Mutations of a minibinder against a DUF2787 family protein

A loop histidine marks one edge of the binding site on the target, a DUF2787 family protein from Aliivibrio, and the rest of the site spreads over nearby loops, strands and helix. The binder is a helical protein of 63 residues. All structures and effects on binding are computational predictions, not measurements.

Target sequence: MKIFAHSHPQVKLPVVATEFISDAITKIKETQSINTGEYVVFNYRDKNYSADNGGFHPVEIAVQMSKDENDECTALLAYVTSFCFDGSNHYPELIKCCDYDFENGYSTHTLLGGVFTQTDKVGTKEANENFEIFFKNFVEYVGIGALMLDGVSC

Starting binder sequence: MSKEEAERLFDEVARKFIEALEKGGPPDPNAELVRMIIIQKGDLTEEEKEELKERVDRVMALL

Modelled complex:
């Protein structure tokens, strides 16, 4: 299945992402009917992640199901978002720490407990490099069982 | 971001990553990404950026 960046056809997604997402969609279609135009949201998590212990950050991947000019099934990658605790000692809360929002055209990093916040437009050399680094690491974490698929919503 | 601020933050993130490894704890999974973004946003020459990228690779090789 071909995977494209949502709303930004000039953006080339790294092969590590298109292969992983294509496989994930193929597997869920074995058990669920998914209509063109629907959003499918994959949630990955580390069961041991907490503010006290640290660990691997939850990741949400959202795609919109689509078709190409030959009526063949495709998917539009809407966003890839990770969530981490903000470093507060009082009431730690999950915030978006890496947010690759292709649908809206922005790549945002809120790191080091919010002290370090940077936003780039998708499709820049830097945004593409950062997304590839993130996704390669994410695929590795899933491969070793540190992050596991926890839910799919359709 | 000034060159001096970029170098300070880079060194701080690298130091914390190494300290986590020495203590046997899990290092910050974003440490590589944070350092790469610091390099991208710092007022650095291309040569300075390449030197810091090589340092990222050396630190990550400690895993």
């Amino acid at each position: 299945m071909k995977i494209f960046a949502h709303s930004h056809p000039q953006v080339k997604l790294p092969v590590v992402a298109t292969e992983f997402i294509s496989d994930a969609i193929t597997k869920i279609k074995e058990t669920q009917s998914i209509n063109t135009g629907e959003y499918v949201v994959f949630n990955y998590r580390d069961k041991n992640y907490s503010a006290d212990n640290g660990g691997f950050h939850p990741v949400e991947i959202a795609v919109q199901m689509s078709k190409d000019e030959n009526d063949e099934c495709t998917a539009l990658l809407a966003y890839v978002t990770s969530f981490c605790f903000d470093g507060s000692n009082h009431y730690p809360e999950l915030i978006k720490c890496c947010d690759y929002d292709f649908e809206n055209g922005y790549s945002t990093h809120t790191l080091l407990g919010g002290v370090f916040t940077q936003t780039d437009k998708v499709g820049t050399k830097e945004a593409n490099e950062n997304f590839e680094i993130f996704f390669k690491n994410f695929v590795e974490y899933v491969g070793i069982g540190a992050l596991m698929l926890d839910g799919v919503s359709c | 971001m000034s060159k001096e601020e970029a170098e300070r933050l880079f060194d701080e993130v690298a130091r914390k990553f190494i300290e986590a490894l020495e203590k046997g704890g899990p290092p910050d999974p974003n440490a590589e990404l944070v350092r790469m973004i610091i390099i991208q946003k710092g007022d650095l020459t291309e040569e300075e950026k390449e030197e810091l990228k090589e340092r990222v690779d050396r630190v990550m090789a400690l895993l």

Each round mutates the best design so far and is compared with it. Mutated residues always belong to the binder, and the residues they contact belong to the target.

Round 1. The mutation p.Val34Tyr replaces a helix 2 valine lying against target Leu111 and Leu112. Once it is introduced, the binder is predicted to bind about as tightly as before, and the starting design stays. Tyr34 keeps Leu111 and hydrogen-bonds to the Thr110 backbone, but binder Ile37 and Ile38 lose target Phe116. Gains and losses may cancel.

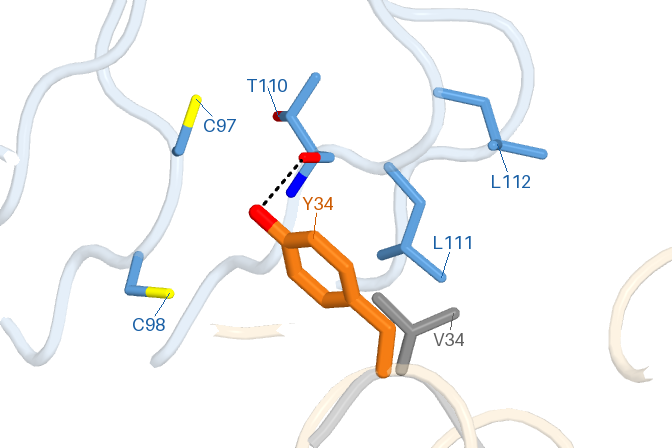
The mutation p.Val34Tyr beside target Thr110, Leu111 and Leu112, with the old side chain gray, the new one orange and target residues blue. These views use one predicted model apiece and draw its polar contacts as dashes; only those that persist from model to model count as bonds in the text.

Round 2. The mutation p.Asn30Arg changes a loop residue that hydrogen-bonds to target His57 and touches Leu111. With arginine installed, the binder is expected to be far inferior. No reliable binding mode emerges, perhaps because a long, positive side chain is poorly accommodated between these residues.

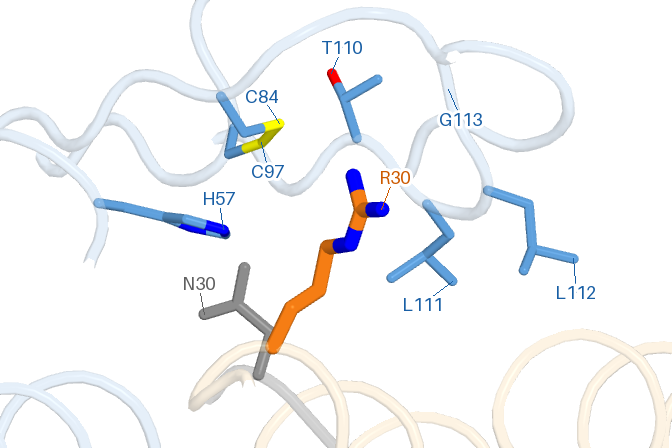
The mutation p.Asn30Arg near target His57, Cys97 and Leu111.

Round 3. Here p.Asn30Tyr, p.Leu33Gln, p.Ile37Asn and p.Gln40Ser come together. Besides the Asn30 contacts, they affect Leu33 against target His109, Asn130 and Ile133, Ile37 against His109, Phe116 and Gln118, and Gln40 against Glu126 and Asn130. Predicted binding deteriorates sharply, and the binder cannot be placed with confidence. Making the hydrophobic face of helix 2 polar is a plausible cause, though no mutation is isolated.

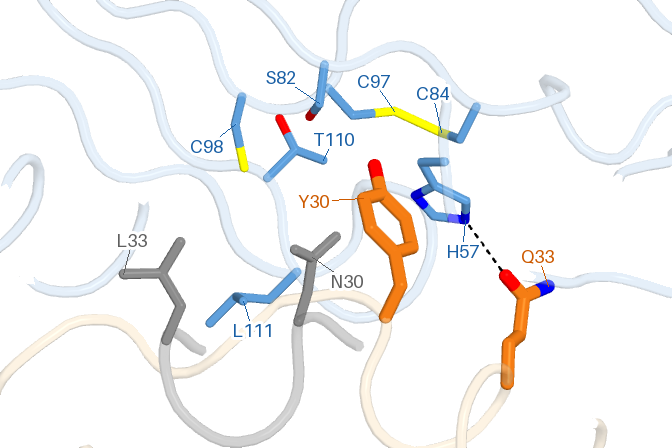
The mutations p.Asn30Tyr and p.Leu33Gln near target His57, Cys98 and Leu111.

Round 4. The mutation p.Leu44Phe alters a loop residue with no lasting target contact. Once it is introduced, the binder is predicted to bind more tightly, and this becomes the best design so far. Phe44 also stays clear of the target, so contacts do not explain the gain. An effect on the binder's own packing is possible.

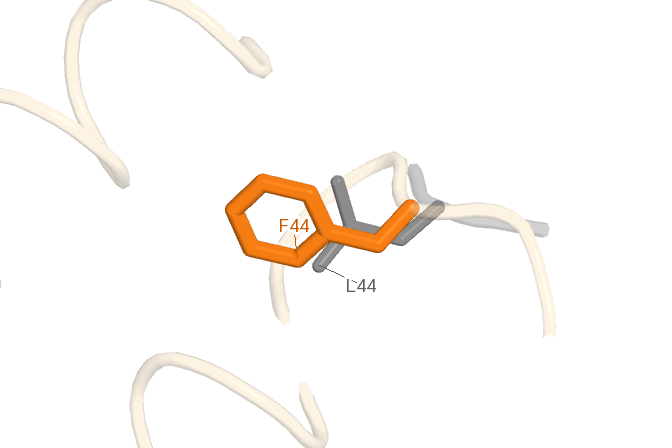
The mutation p.Leu44Phe, with no target residue near enough to draw.

Round 5. This round combines p.Val13Ile, p.Gly25Arg, p.Asn30Glu and p.Val34Tyr. Val13 touches target Leu112, Gly25 has no steady partner, Asn30 meets His57 and Leu111, and Val34 meets Leu111 and Leu112. With these installed, the binder is predicted to be superior, and all four are carried forward alongside Phe44. Ile13 keeps Leu112, Arg25 hydrogen-bonds to the Asp52 backbone, Glu30 lies against Cys98 and Phe134, and Tyr34 rests on Leu111. Binder Ile38 gains Leu111, while it and Ile37 leave Phe116. The new loop contacts may help, since Tyr34 alone changes little in round 1, but the credit cannot be divided.

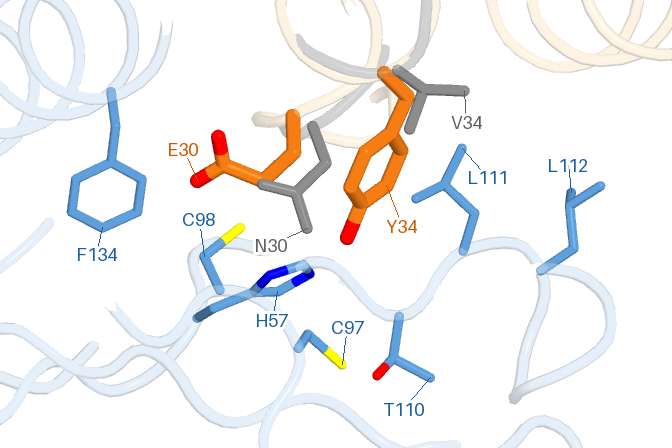
The mutations p.Asn30Glu and p.Val34Tyr near target His57, Cys98, Leu111 and Phe134.

Round 6. The mutations are p.Pro29Asp, p.Leu33Gln, p.Gln40Asn and p.Lys41Tyr. Pro29 sits against target Phe56, His57 and Tyr141, and Leu33 now reaches Phe134 as well as its earlier partners. Gln40 hydrogen-bonds to Asn130, and Lys41 forms salt bridges with Asp120 and Glu126. Computed binding falls steeply, leaving no dependable model of the complex. Losing nonpolar contacts and charge pairing together may be too costly.

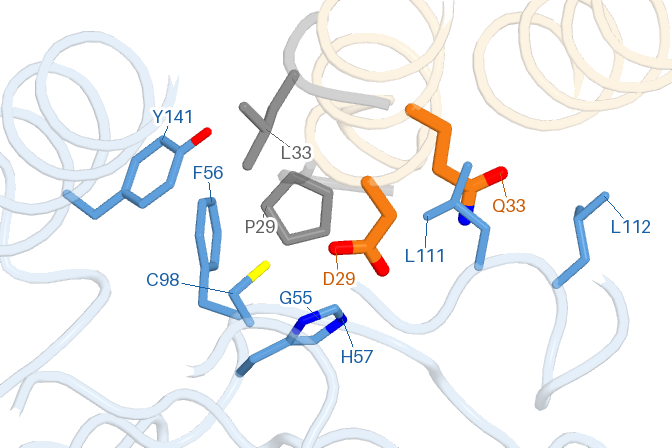
The mutations p.Pro29Asp and p.Leu33Gln, laid onto the earlier design's pose, near target Phe56, His57 and Tyr141.

Round 7. This variant carries p.Arg15Glu, p.Leu33Phe, p.Tyr34Val and p.Ile37Met. Arg15 has no steady partner, Leu33 nestles among target His109, Asn130, Ile133 and Phe134, Tyr34 touches Leu111, and Ile37 meets His109, Gln118 and Asn130. Once these are introduced, the binder becomes much weaker in the prediction, and its position is uncertain. The helix 2 replacements are all hydrophobic, so shape may matter there, although the charge reversal at 15 could also contribute.

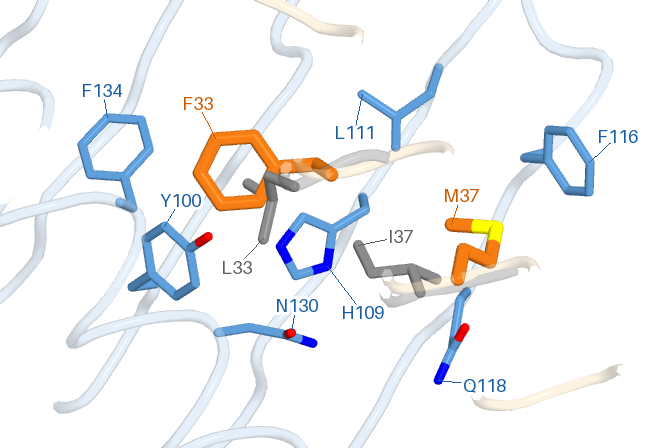
The mutations p.Leu33Phe and p.Ile37Met near target His109, Gln118, Asn130 and Phe134.

Round 8. The mutations are p.Leu9Met, p.Arg25Ile, p.Glu30Phe and p.Ile38Pro. Leu9 grazes target Leu112, Arg25 bonds to the Asp52 backbone, Glu30 touches Cys98 and Phe134, and Ile38 touches Leu111. With these installed, the binder is expected to be greatly inferior. Met9 reaches Leu112 and Phe116, and Phe30 meets His57, Phe134, Asn137 and Tyr141. However, Ile25 only brushes Asn53, and Pro38 leaves the target. The lost hydrogen bond and a helix-disrupting proline may outweigh the added packing.

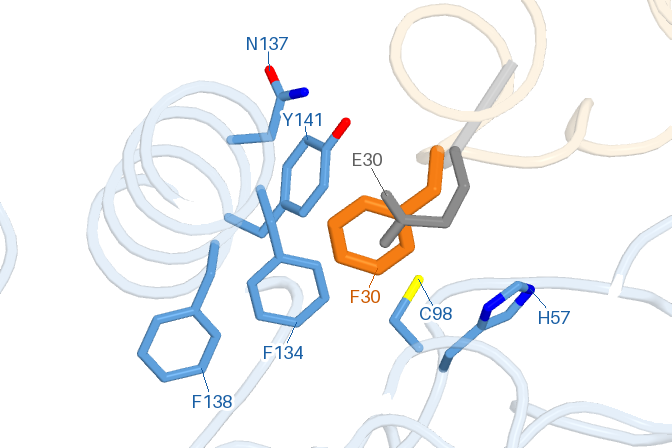
The mutation p.Glu30Phe among target His57, Phe134, Asn137 and Tyr141.

Round 9. Here p.Leu9Tyr, p.Pro29Asn, p.Tyr34Ser and p.Ile37Leu are combined. Leu9 skims target Leu112, Pro29 meets Phe56, His57 and Tyr141, Tyr34 meets Leu111, and Ile37 meets His109, Gln118 and Asn130. Predicted binding deteriorates greatly. Tyr9 adds Val115 and Phe116, Asn29 keeps the proline's partners and bonds to the His57 backbone, Ser34 retains Leu111, and Leu37 trades Asn130 for Leu111. Binder Glu30 leaves Phe134 and bonds to His57 and Ser82. These contacts do not readily explain the loss, though the loop may be less rigid without proline.

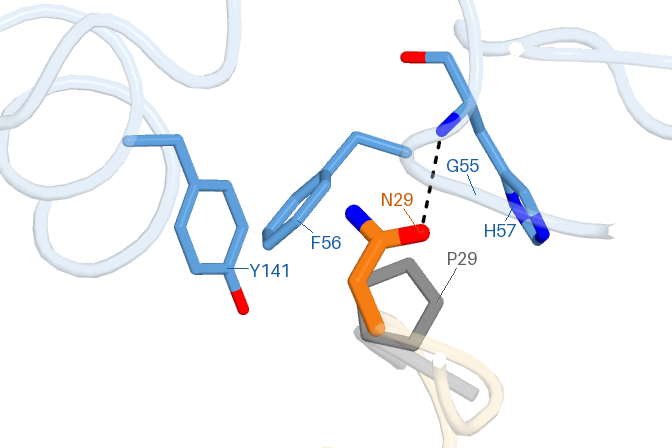
The mutation p.Pro29Asn beside target Phe56, His57 and Tyr141.

Round 10. The mutation p.Met1Tyr replaces the N-terminal residue, which lies against target Phe116. Once it is introduced, the binder is predicted to be far weaker. Tyr1 still touches Phe116, while binder Glu30 loses target Cys98. So small a change in contacts leaves the size of the drop unexplained.

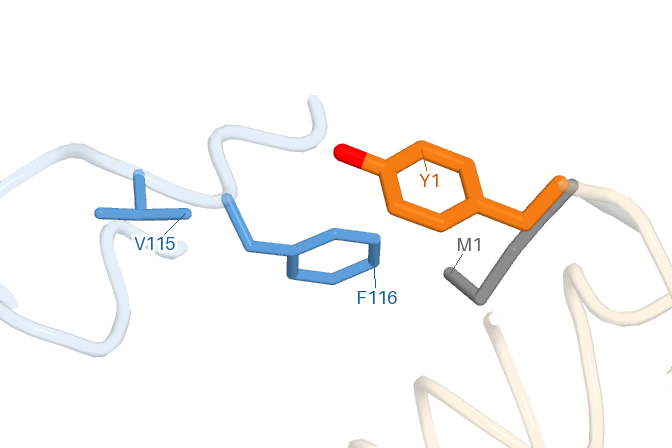
The mutation p.Met1Tyr near target Val115 and Phe116.

Round 11. The mutation p.Tyr34Trp enlarges the ring resting on target Leu111. With tryptophan installed, the modelled binder proves far inferior. Trp34 spreads over His109, Thr110, Leu111, Phe116 and Gln118 and bonds to the Thr110 backbone. Elsewhere, binder Arg25 loses Asp52, Glu30 exchanges Phe134 for His57, and Ile38 loses Leu111. The larger ring seems to gain its contacts at the expense of the wider fit.

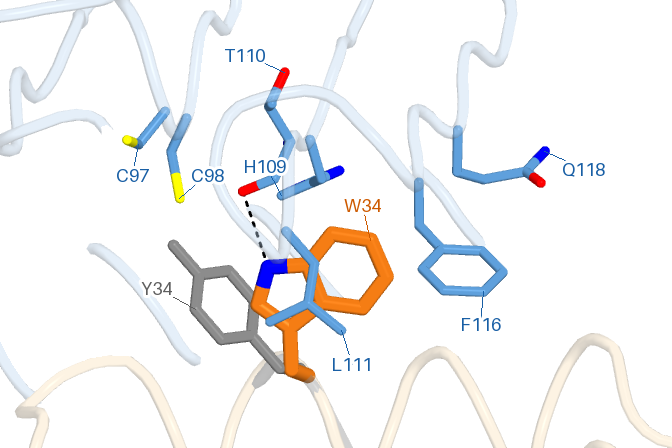
The mutation p.Tyr34Trp among target His109, Thr110, Leu111, Phe116 and Gln118.

Round 12. The mutations are p.Leu9Phe, p.Lys16Ser, p.Arg25Tyr and p.Lys41Arg. Leu9 and Lys16 lightly touch target Leu112, Arg25 bonds to the Asp52 backbone, and Lys41 touches Gln118 and pairs with Asp120 and Glu126. Computed binding declines sharply. Phe9 settles against Leu112, but Ser16 and Tyr25 have no lasting partners. Arg41 lies against Phe116 and Gln118 without the salt bridges, despite keeping the charge. The lost polar contacts are a likely cause.

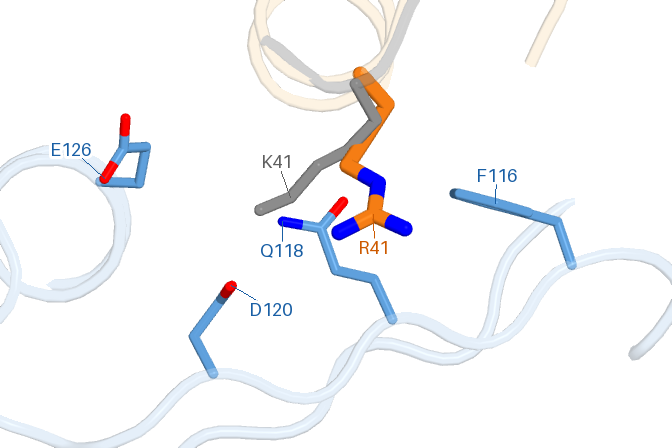
The mutation p.Lys41Arg near target Phe116, Gln118, Asp120 and Glu126.

Round 13. This round joins p.Glu12Asp, p.Pro26Ala, p.Glu32Gln and p.Leu33Glu. Glu12 grazes target Leu112, Pro26 touches Gly55, Glu32 hydrogen-bonds to Asn137, and Leu33 sits among His109, Asn130, Ile133 and Phe134. Once these are introduced, the binder is expected to be much weaker. Its pose shifts, with Asp12 off the target, Ala26 against Phe56 and Gln32 only skimming Ile133 and Asn137. Glu33 takes over the bond to Asn137 but leaves His109 and Asn130, and binder Lys53 approaches the like-charged target Lys125. A carboxylate in the leucine's largely nonpolar niche may drive the shift.

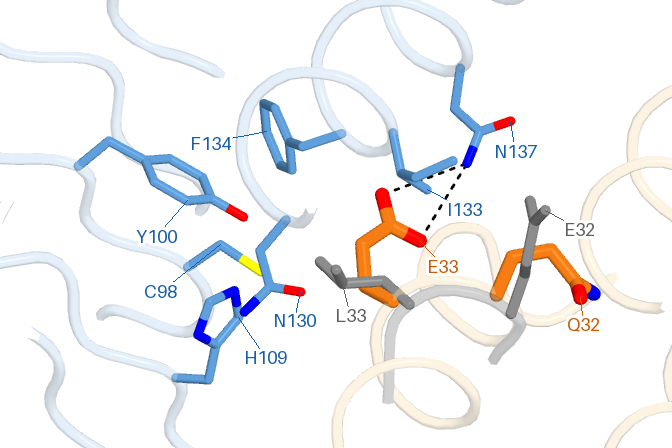
The mutations p.Leu33Glu and p.Glu32Gln near target His109, Ile133, Phe134 and Asn137.

Round 14. The mutations are p.Glu12Ile, p.Tyr34Met, p.Ile37Glu and p.Lys41Glu. Glu12 brushes target Leu112, Tyr34 touches Leu111, Ile37 meets His109, Gln118 and Asn130, and Lys41 pairs with Asp120 and Glu126. With these installed, the binder is predicted to be far inferior and finds no convincing placement. The new glutamates would lie near the target's acidic pair, making repulsion a reasonable guess.

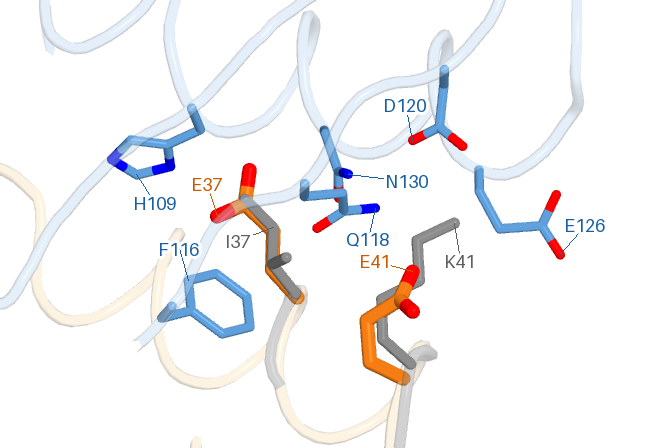
The mutations p.Ile37Glu and p.Lys41Glu near target His109, Gln118, Asp120 and Glu126.

Round 15. This variant carries p.Glu12Met, p.Glu30Asn, p.Leu33Met and p.Met36Tyr. Glu12 skims target Leu112, Glu30 meets Cys98 and Phe134, and Leu33 and Met36 flank Ile133. Predicted binding deteriorates severely, with no trustworthy complex to inspect. Asparagine at 30 is compatible with the starting pose, so reshaping the surface against Ile133 is a plausible, unproven cause.

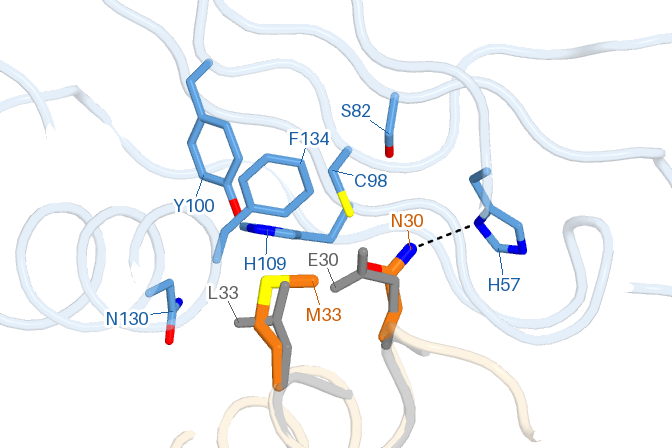
The mutations p.Leu33Met and p.Glu30Asn near target His57, Cys98, His109 and Phe134.

Round 16. The mutations are p.Ile13His, p.Pro29Tyr, p.Glu30Phe and p.Lys41Arg. Ile13 touches target Leu112, Pro29 meets Phe56, His57 and Tyr141, Glu30 meets Cys98 and Phe134, and Lys41 pairs with Asp120 and Glu126. Once these are introduced, computed binding becomes far weaker and the binding mode is unresolved. Adjacent aromatic rings may crowd the loop, and Arg41 may again miss the salt bridges.

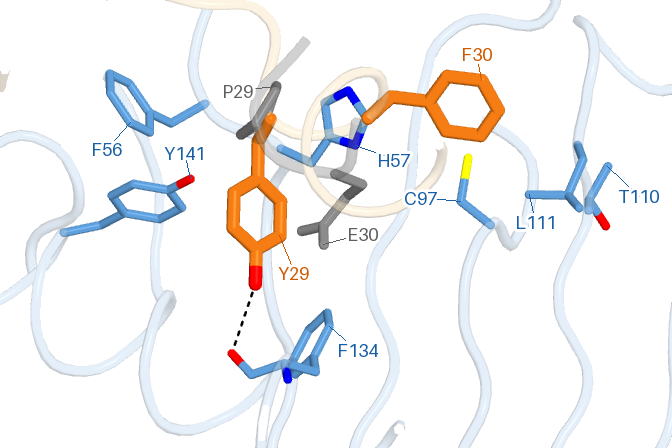
The mutations p.Pro29Tyr and p.Glu30Phe near target Phe56, His57, Phe134 and Tyr141.

Round 17. The mutation p.Asp28Tyr changes a loop residue in glancing contact with target His57. With tyrosine installed, the binder is expected to be far inferior and cannot be reliably positioned. That light contact hardly explains the loss. Aspartate may instead help shape the turn leading into helix 2.

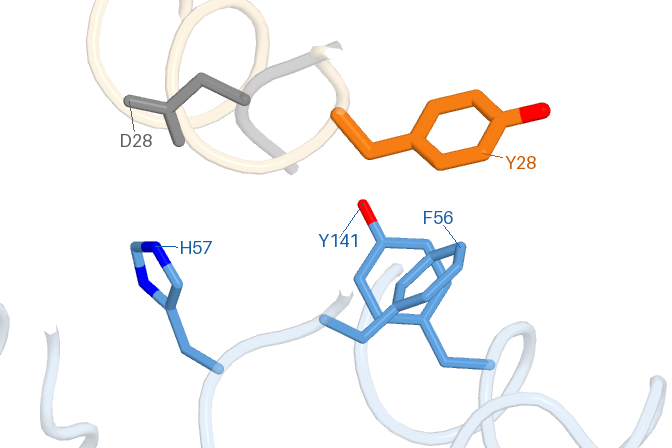
The mutation p.Asp28Tyr near target Phe56, His57 and Tyr141.

The best design overall comes from round 5 and carries p.Val13Ile, p.Gly25Arg, p.Asn30Glu, p.Val34Tyr and p.Leu44Phe. It is predicted to bind far better than the starting design, with a confidently modelled interface.

Final binder sequence: MSKEEAERLFDEIARKFIEALEKGRPPDPEAELYRMIIIQKGDFTEEEKEELKERVDRVMALL

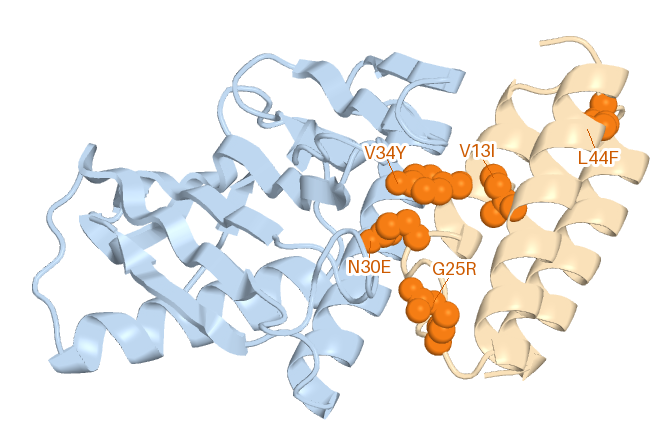
The final complex, with the target pale blue, the binder pale orange and side chains that differ from the start as orange spheres.

For this target, the predictions favor a helix with a closely fitted hydrophobic face. Binder Leu33, Met36 and Ile37 cover the region around target His109, Ile133 and Phe134, while Tyr34 and Ile38 rest on Leu111, Ile13 on Leu112 and Met1 on Phe116. Polar residues border this face, with binder Glu32 and Gln40 bonding to target Asn137 and Asn130, and Lys41 pairing with Asp120 and Glu126. In the binder's loop, the favored combination has compact Pro29 against target Phe56, His57 and Tyr141, Glu30 against Cys98 and Phe134, and Arg25 reaching the Asp52 backbone. Phenylalanine is favored at 44, away from the interface.

Single mutations argue against arginine at binder position 30, tryptophan at 34 and tyrosine at 1 or 28. Less certainly, because they are tested only in combinations, the predictions disfavor polar residues at 33 and 37, proline within helix 2, and replacing Arg25, Pro29 or Lys41.